Antibody swaps against a TusA family sulfurtransferase

The surface covered by this antibody Fv is a patch of beta strands, with neighbouring loops and one side of a helix, on a sulfurtransferase TusA family protein from Methanomicrobiales. All structures here are computed, and every statement about binding is a prediction from a modelled interface, not a measurement.

Target sequence: MAKQKKLDISGKTSPYCLSVVEKKAKALSPSGELFITCDNFPAVTTFIPRIAREGGLSMEIAQLPDGHWEIRLARK

Starting Fv: VH: QVQLVQSGAEVKKPGSSVKVSCKASGGNFDDSTIHWVRQAPGQGLEWIGRIQLETDVTNYNQKFKGRATITADKSTSTAYMELSSLRSEDTAVYYCARVISIDDVEFTYWGQGTLVTVSS VL: QIQLTQSPSSLSASVGDRVTITCSASSSTNFLYWYQQKPGKAPKAWIYYTSSLASGVPSRFSGSGSGTDYTLTISSLQPEDFATYYCQQDGIRHGTFGGGTKVEIK

In silico complex, binder last:
């Protein structure tokens, strides 16, 4: 069974974005994926990449047509 | 053990509002996403919107933006959907559906439905 | 917004038939689900994530697809399978249902 979690943090400030993302990233199972939608530029460019690196997670980023970012985190 | 219980049927006049409740039990309410879906008589399912309780972020079907308001009270584990400026075409069964993560697997549970009838 | 087109809108089949229902998305999605609904009842989760059967769903059901094209297949139709089946796309920002496929006794 695929283990996928979806998280929308659009409209939230960077400290809030960081706390929720960090909690979910730490809880990510070995086969799990975390998809995040975000509209906060510092979170997308700096904070989430740092969380991924410190957690040993792979990260993929795509910008959606409406200008939001979709970020995929997974275990390597 | 997950259960969703919705408020009872309502009869409303055009131009009024309705607020349907959805009380959840079982699992972590705050880890839930609550969807609202309606079904007019003889029709298919129509997504109204959702609230992700961990972030309190709401998303709405554009058709209902400006008329639908989805909220939740975490202290009572209850979600609400309010629809304003009711018209006869809003007559439908309104469902809440709860997506909850258990051991990193998502599960979807549905309430029993609430009939809302809009008539003069 | 992603639109979902289900085909056929209805079908008649006999017990034992192989039935295939399709769901076409207007753009690619990763979050495709199937629901079963019987008259007067709430929908039930049927297939998660394209192909993962919900608890209690018989193994004669299968789901497949990727990108924009998805299917639900019943390998040998049983009397209890007569229902309406809906696909749903439930992405992070938007949800959408297909129009439904009613499976009836021939």
């Amino acid at each position: 069974m695929a283990k996928q979690k979806k998280l929308d943090i659009s409209g939230k400030t960077s400290p809030y974005c960081l706390s929720v993302v960090e909690k979910k990233a730490k809880a990510l199972s070995p086969s799990g994926e975390l998809f995040i939608t975000c509209d906060n530029f510092p979170a997308v460019t700096t904070f989430i990449p740092r969380i991924a690196r410190e957690g040993g997670l792979s990260m993929e980023i795509a910008q959606l047509p409406d200008g939001h970012w979709e970020i995929r985190l997974a275990r390597k | 053990q997950v259960q969703l219980v919705q408020s009872g049927a309502e009869v409303k006049k055009p131009g009024s509002s309705v607020k349907v409740s959805c009380k959840a039990s079982g699992g972590n309410f705050d880890d839930s996403t609550i969807h609202w879906v309606r079904q007019a008589p003889g029709q298919g399912l129509e997504w109204i919107g959702r609230i992700q309780l961990e972030t309190d972020v709401t998303n709405y079907n554009q058709k209902f933006k400006g008329r639908a308001t989805i909220t939740a009270d975490k202290s009572t584990s209850t979600a609400y959907m309010e629809l304003s400026s009711l018209r006869s075409e809003d007559t439908a069964v309104y469902y809440c559906a709860r997506v909850i993560s258990i051991d990193d697997v998502e599960f979807t549970y549905w309430g029993q439905g609430t009939l809302v009838t809009v008539s003069s | 917004q992603i639109q979902l087109t289900q085909s056929p809108s209805s079908l008649s089949a006999s017990v034992g038939d192989r039935v295939t229902i399709t769901c076409s998305a207007s753009s690619s999605t990763n979050f495709l689900y199937w629901y079963q609904q019987k008259p007067g009842k709430a929908p039930k989760a049927w297939i998660y994530y394209t192909s993962s059967l919900a608890s209690g769903v018989p193994s004669r059901f299968s789901g497949s697809g990727s990108g924009t094209d998805y299917t639900l297949t019943i390998s040998s139709l049983q009397p209890e399978d007569f229902a309406t089946y809906y696909c749903q796309q439930d992405g992070i920002r938007h949800g959408t249902f297909g129009g439904g496929t009613k499976v009836e006794i021939k």

Residues are numbered sequentially along each chain, not by an antibody scheme. Binder residues carry VH or VL, and all others belong to the target. Each mutant is made from, and compared with, the parent, meaning the best design so far.

1. Q: What does VH E54D + VL Y49F do? A: It is predicted to diminish binding, so the parent stays. VH Glu54 forms a salt bridge with Lys24, which the shorter Asp apparently cannot reach. VL Phe49 still rests against Gln4 but lacks the hydroxyl that hydrogen-bonds to its backbone. VH Gln52 also loses its bond to the Lys6 backbone.

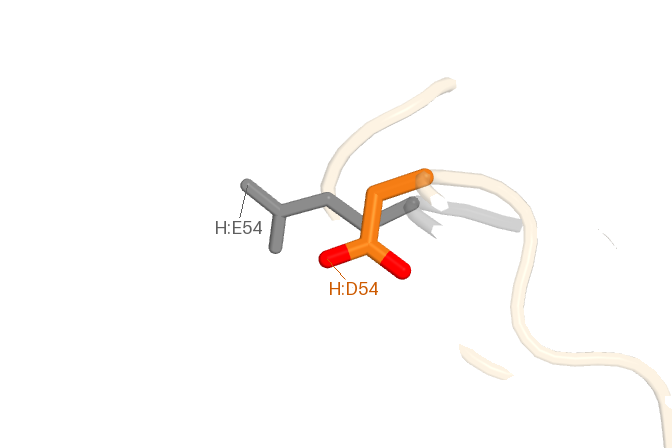
VH E54D, with the old binder laid onto the new pose, shows the old side chain in gray and the new in orange, with no target residue (otherwise blue) near enough to draw. In every panel, a dashed line is a polar contact in that particular model; the text goes by what most predictions agree on, which may be fewer bonds.

2. Q: How does VH D56E + VH E106Y fare? A: The pair is predicted to diminish binding and is dropped. VH position 56 only grazes Lys12 either way. VH Tyr106 settles against Lys5 but removes a negative charge near two target lysines, a plausible cost. VL Tyr33 also loses its hydrogen bond to Lys6, and VH Arg50 brings a positive charge close to that lysine.

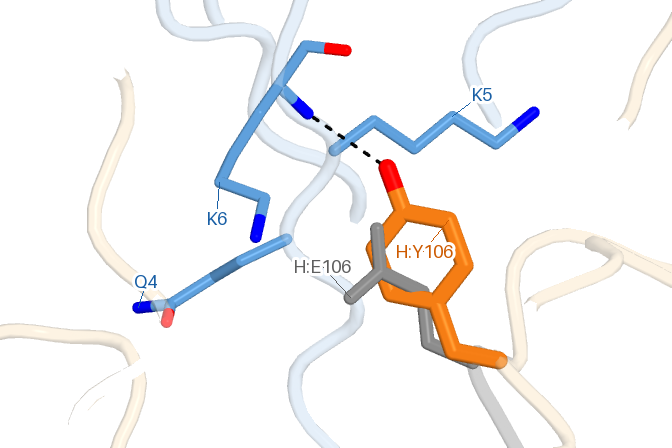
VH E106Y is shown with Gln4, Lys5 and Lys6.

3. Q: What follows from VL N30R + VL I92M? A: This mutant is predicted to boost binding and becomes the parent. Where VL Asn30 only brushes the target, Arg lies against Phe35 and pairs with Glu70. Flexible VL Met92 keeps Lys6, Phe35 and Thr37, gives up Asp8, and adds Ile36 and Glu70. VH Asp104 gains a hydrogen bond to Ser29. Either swap, or both, could be responsible.

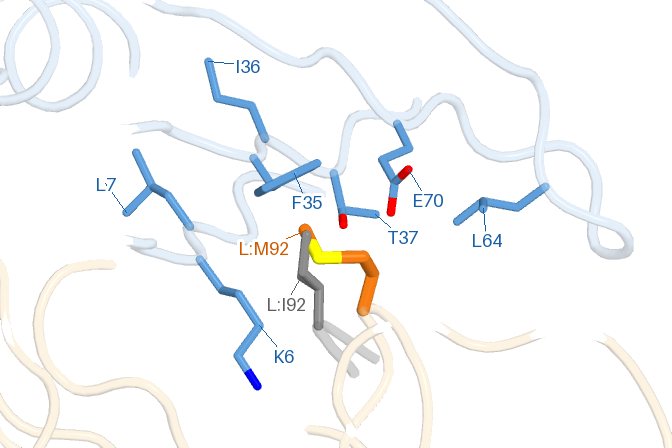
VL I92M appears among Lys6, Phe35, Ile36, Thr37 and Glu70.

4. Q: What about VH T108E + VL M92I? A: Binding is predicted to diminish, and the parent stands. VH position 108 has no lasting target contact in either form. Ile at VL position 92 holds none of methionine's contacts in this model, suggesting that the unbranched chain fits the strands better. The bond from VH Asp104 to Ser29 also goes.

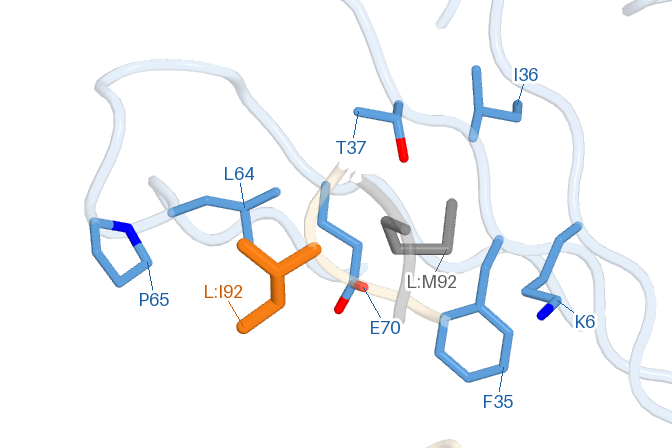
VL M92I is drawn with Lys6, Phe35, Ile36, Thr37 and Glu70.

5. Q: How does VL F31L + VL S52T compare? A: It is predicted to diminish binding and is set aside. VL Phe31 covers Lys6 and Phe35, whereas Leu meets only Gln4, and VL Tyr49 loses its hold on Gln4. VL Thr52 sits more firmly against Met1, which seems too little to replace the aromatic ring's packing.

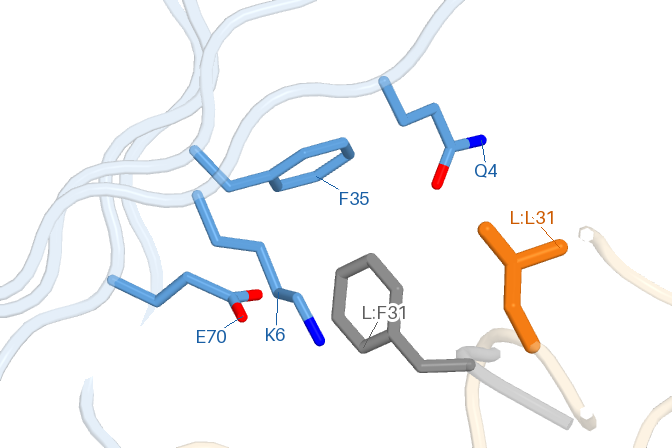
VL F31L is shown beside Gln4, Lys6, Phe35 and Glu70.

6. Q: What happens with VH E54V + VH S101E? A: The swaps are predicted to boost binding, and both carry forward. VH Val54 keeps the contact with Val20 on the helix but surrenders the Lys24 salt bridge. VH Glu101, replacing a Ser that only skims Lys5, bridges both Lys5 and Lys24. The acid may be better placed in CDR-H3, even though VH Thr55 and VH Asp104 lose some packing.

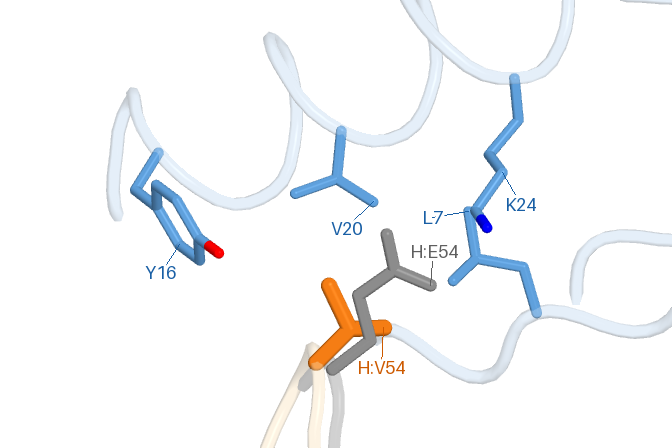
VH E54V appears with Leu7, Tyr16, Val20 and Lys24.

7. Q: What does VH T33S + VH V105P do? A: Predicted binding diminishes, so neither swap is kept. VH position 33 has no stable target contact before or after, and VH Pro105 loses valine's faint touch on Met1. VL Arg93 gains packing against Thr37. These contacts do not explain the result.

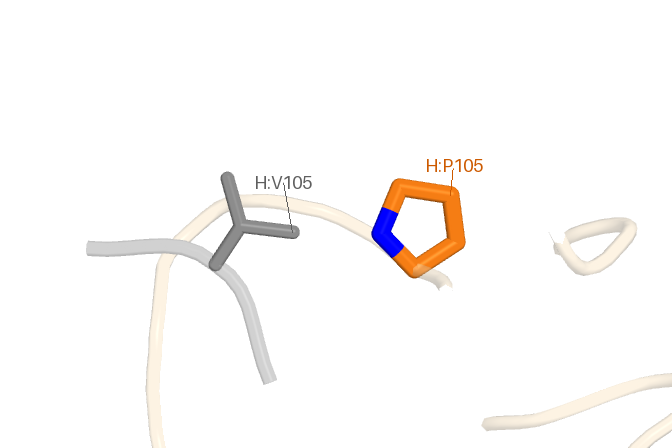
VH V105P is shown with the old binder laid onto the new pose and no target residue near enough to draw.

8. Q: How does VH E101Q + VH D104Y fare? A: It is predicted to diminish binding, leaving the parent in place. VH Gln101 still lies along Lys5 but, being neutral, forms no salt bridge with Lys5 or Lys24. VH Tyr104 trades another Lys5 bridge for glancing contacts with Ala2 and Ala27. These lysines seem to need opposite charge as well as packing.

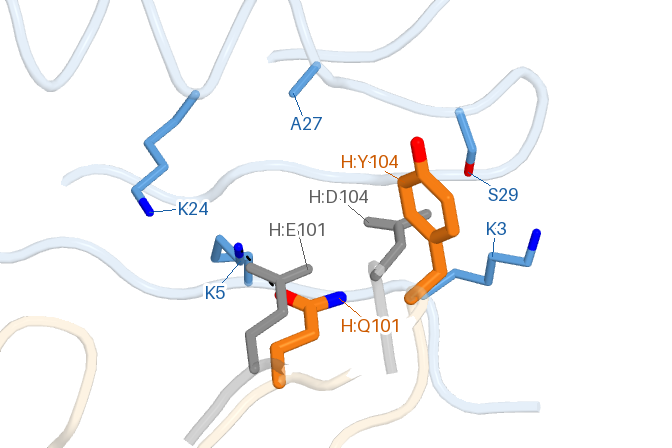
VH E101Q + VH D104Y is drawn with Lys3, Lys5, Lys24, Ala27 and Ser29.

9. Q: What comes of VL R30N + VL M92I? A: Restoring these starting residues is predicted to diminish binding, and the parent stays. VL Asn30 loses the Glu70 salt bridge and most of the contact with Gln4 and Phe35. VL Ile92 gains Asp8 but misses Lys6 and Ile36, and VH Gln52 loses its Lys6 backbone bond. This agrees with mutant 3, again without separating the swaps.

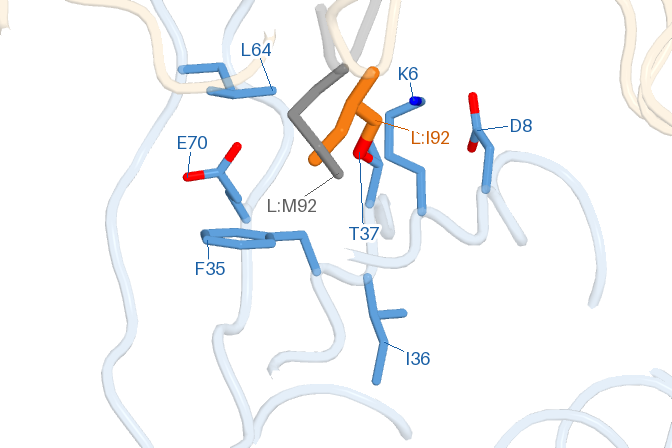
VL M92I is shown among Lys6, Asp8, Phe35, Ile36, Thr37 and Glu70.

10. Q: What about VH E101R + VL R30T? A: The pair is predicted to diminish binding sharply and is discarded. The model finds no reliable placement for this mutant, so its contacts are unknown. Plausibly, VH Arg101 is repelled by Lys5 and Lys24, the partners of the parent's Glu, while VL Thr30 cannot replace the salt bridge to Glu70.

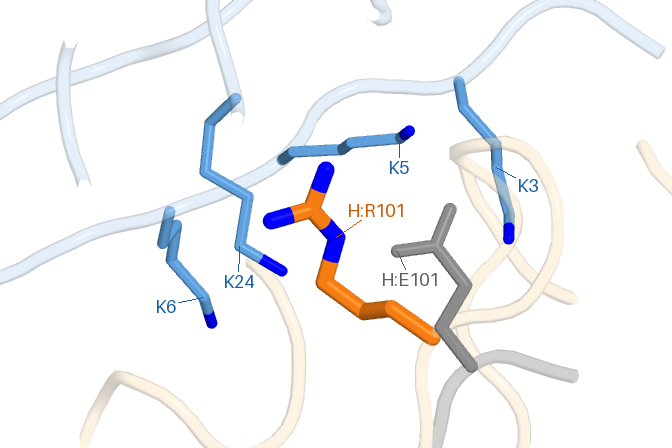
VH E101R, with the mutant laid onto the parent's pose, is shown beside Lys3, Lys5, Lys6 and Lys24.

11. Q: How does VH D104Y + VL F31E compare? A: Binding is predicted to diminish, so the parent remains. VH Tyr104 gains packing with Met1 and a backbone-to-backbone hydrogen bond with Ala2, but forfeits a Lys5 salt bridge. VL Glu31 only grazes Gln4 and Lys6, where Phe presses against both and Phe35. As in mutant 5, a ring seems better suited here.

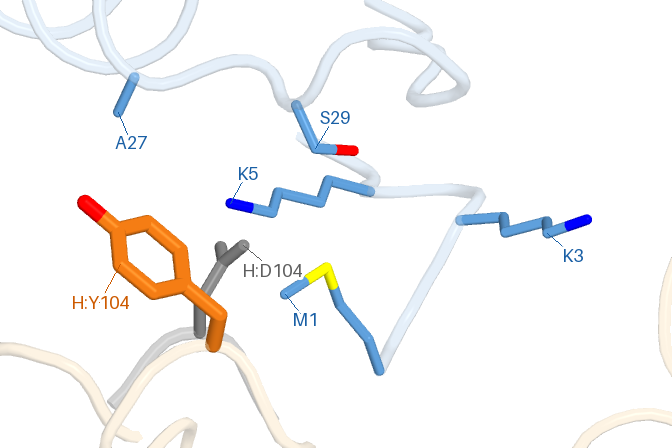
VH D104Y appears with Met1, Lys3, Lys5, Ala27 and Ser29.

12. Q: What happens with VH V105P + VH F107P? A: It is predicted to boost binding and becomes the parent. VH Pro105 only brushes Met1 and Ala2, and VH position 107 has no lasting contact either way. Salt bridging to Lys5 shifts from VH Glu101 and VH Asp104 to VH Glu106. Proline restricts the backbone, so the pair may reshape or stiffen CDR-H3. Mutant 7 also carries VH V105P, so that swap is no guarantee of a gain.

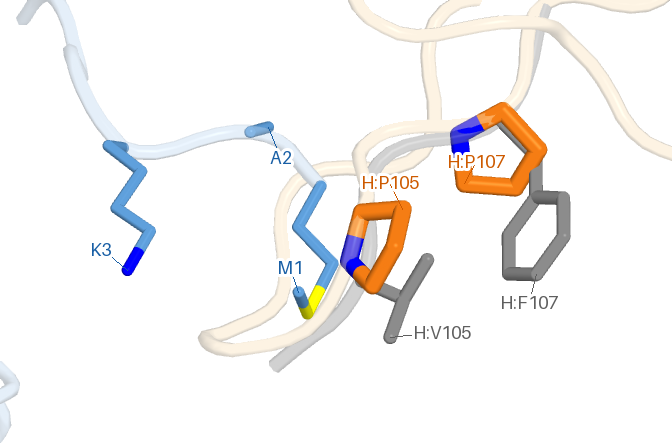
VH V105P + VH F107P is drawn with Met1, Ala2 and Lys3.

13. Q: What does VH Q52S + VL S52I do? A: It is predicted to diminish binding greatly and is dropped. VH Gln52 hydrogen-bonds to the backbone of Lys6 and Asp8 and rests on Leu7. Ser does none of this, probably because it is too short to reach the strand. VL Ile52 fits more closely against Met1, but VH Thr55 loses its packing with Asp8.

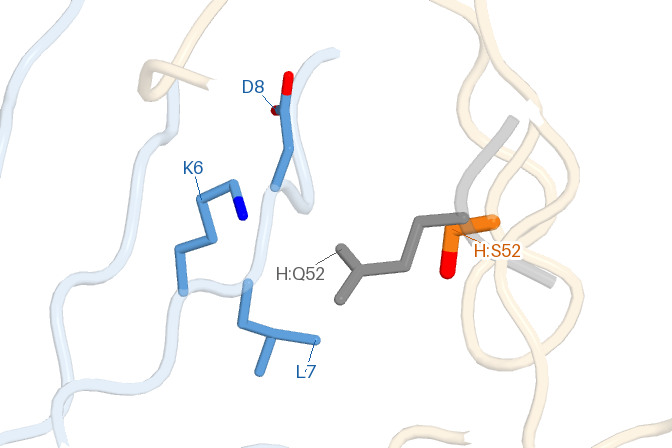
VH Q52S is shown with Lys6, Leu7 and Asp8.

14. Q: What follows from VH I102R + VL D90Y? A: Predicted binding diminishes steeply, and the parent stands. VL Asp90 holds Lys6 through both a salt bridge and a backbone hydrogen bond, while Tyr merely leans on it. VL Met92 also loses Phe35 and Ile36. VH Arg102, like Ile, scarcely meets Lys5. Both swaps make the binder more positive near target lysines, which is probably unfavorable.

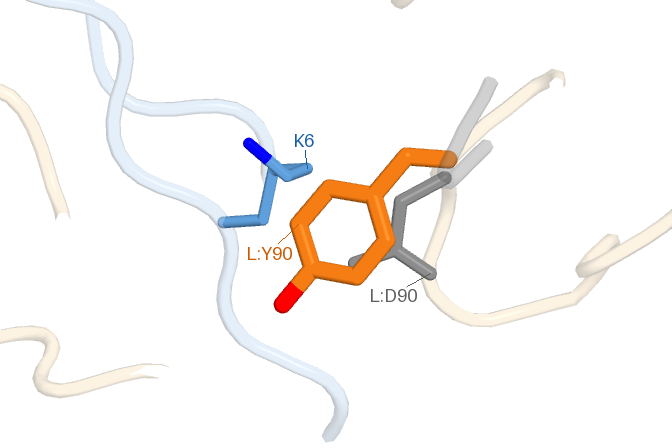
VL D90Y is drawn beside Lys6.

15. Q: How does VH R50S + VL Y33G fare? A: The mutant is predicted to diminish binding sharply and is not kept. Both original side chains only skim Lys6, and their replacements make no stable contact, which hardly explains so large a drop. They may brace neighbouring loops, since VL Met92 loses packing with Glu70, and VL Arg93 with Leu64 and Asp66.

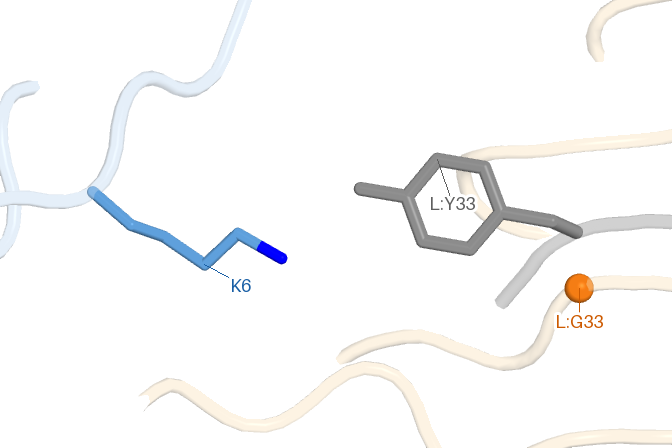
VL Y33G appears with Lys6.

16. Q: What about VH V54L + VH D103Y? A: It is predicted to diminish binding, so the parent stays. VH Leu54 still meets Val20 but loses the backbone hydrogen bond to Tyr16, and VH Thr55 no longer presses on Asp8. The larger side chain may nudge CDR-H2 out of place. VH Tyr103 gains a backbone bond to Lys5 but removes an acid near it.

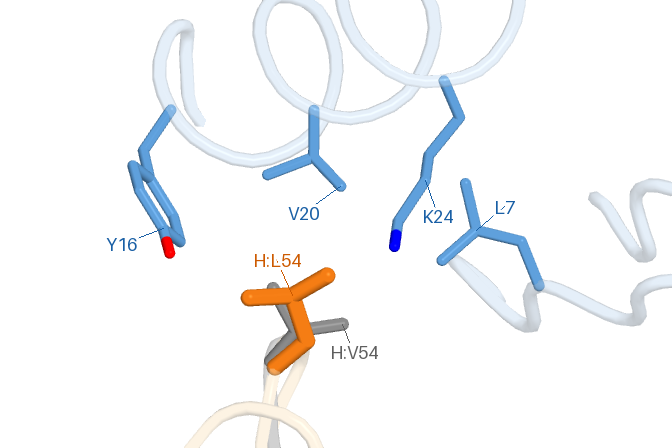
VH V54L is shown with Leu7, Tyr16, Val20 and Lys24.

17. Q: What comes of VH Q52F + VL R30Q? A: Binding is predicted to diminish greatly, and both swaps are dropped. VH Phe52 lies against Lys6 and Asp8, but its ring cannot hydrogen-bond to their backbone. VL Gln30 loses the Glu70 salt bridge and hardly reaches Phe35. With mutant 13, this suggests that VH position 52 needs both reach and polarity.

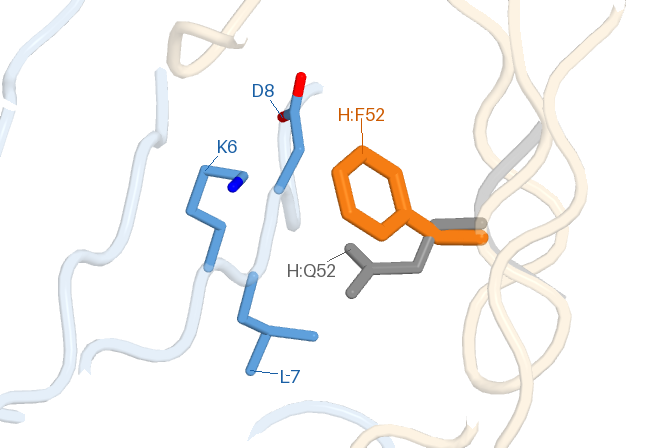
VH Q52F is drawn with Lys6, Leu7 and Asp8.

18. Q: How does VH N59E + VL R93K compare? A: It is predicted to diminish binding sharply, leaving the parent unchanged. VH Glu59 replaces a hydrogen bond to Asp8 with a nearby like charge. VL Arg93 bridges Asp8 and Asp66, hydrogen-bonds to His68 and rests on Leu64, whereas Lys only brushes them. Arginine's broad guanidinium group probably serves several partners in a way that one amine cannot.

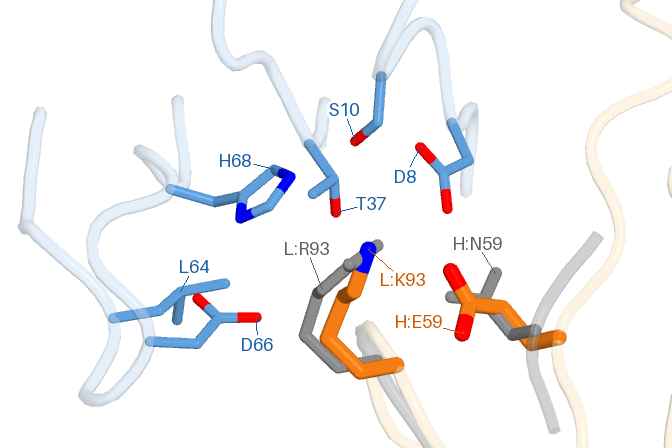
VH N59E + VL R93K is shown with Asp8, Ser10, Thr37, Leu64, Asp66 and His68.

The best design overall is mutant 12, which carries VH E54V + VH S101E + VH V105P + VH F107P + VL N30R + VL I92M. It is predicted to bind far better than the starting Fv, and its interface is modelled with confidence.

Final Fv: VH: QVQLVQSGAEVKKPGSSVKVSCKASGGNFDDSTIHWVRQAPGQGLEWIGRIQLVTDVTNYNQKFKGRATITADKSTSTAYMELSSLRSEDTAVYYCARVIEIDDPEPTYWGQGTLVTVSS VL: QIQLTQSPSSLSASVGDRVTITCSASSSTRFLYWYQQKPGKAPKAWIYYTSSLASGVPSRFSGSGSGTDYTLTISSLQPEDFATYYCQQDGMRHGTFGGGTKVEIK

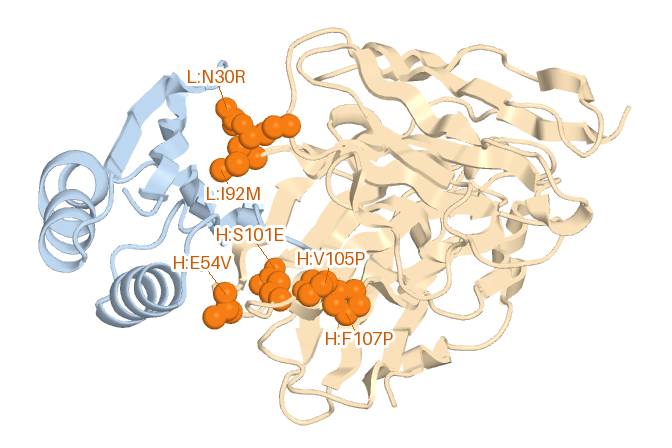
The whole final complex shows the target in pale blue and the binder in pale orange, with side chains that differ from the start as orange spheres.

Because the swaps come in pairs, what this target wants at any one position is an inference. Along the strand from Lys6 to Asp8, the predictions favor precise polar partners: VH Gln52 for the backbone, VL Asp90 for Lys6, and VH Asn59 and VL Arg93 for Asp8, with that arginine also reaching Asp66 and His68. VH Thr55 and VH Val57 add contacts around Asp8 and Lys12, though neither is varied.

On one flank, the predictions favor acids at VH positions 101 and 106 for Lys24 and Lys5, the proline pair in CDR-H3, and a compact VH Val54 against Val20 once another residue pairs with Lys24. On the other, they favor aromatic VL Phe31 and flexible VL Met92 around Phe35, with VL Arg30 reaching Glu70. They disfavor adding positive charge or replacing acids with tyrosine near the lysines, placing an acid beside Asp8, giving up the hydrogen bonds to the strand backbone, and trimming VH Arg50 and VL Tyr33 together, however slight their direct contacts look.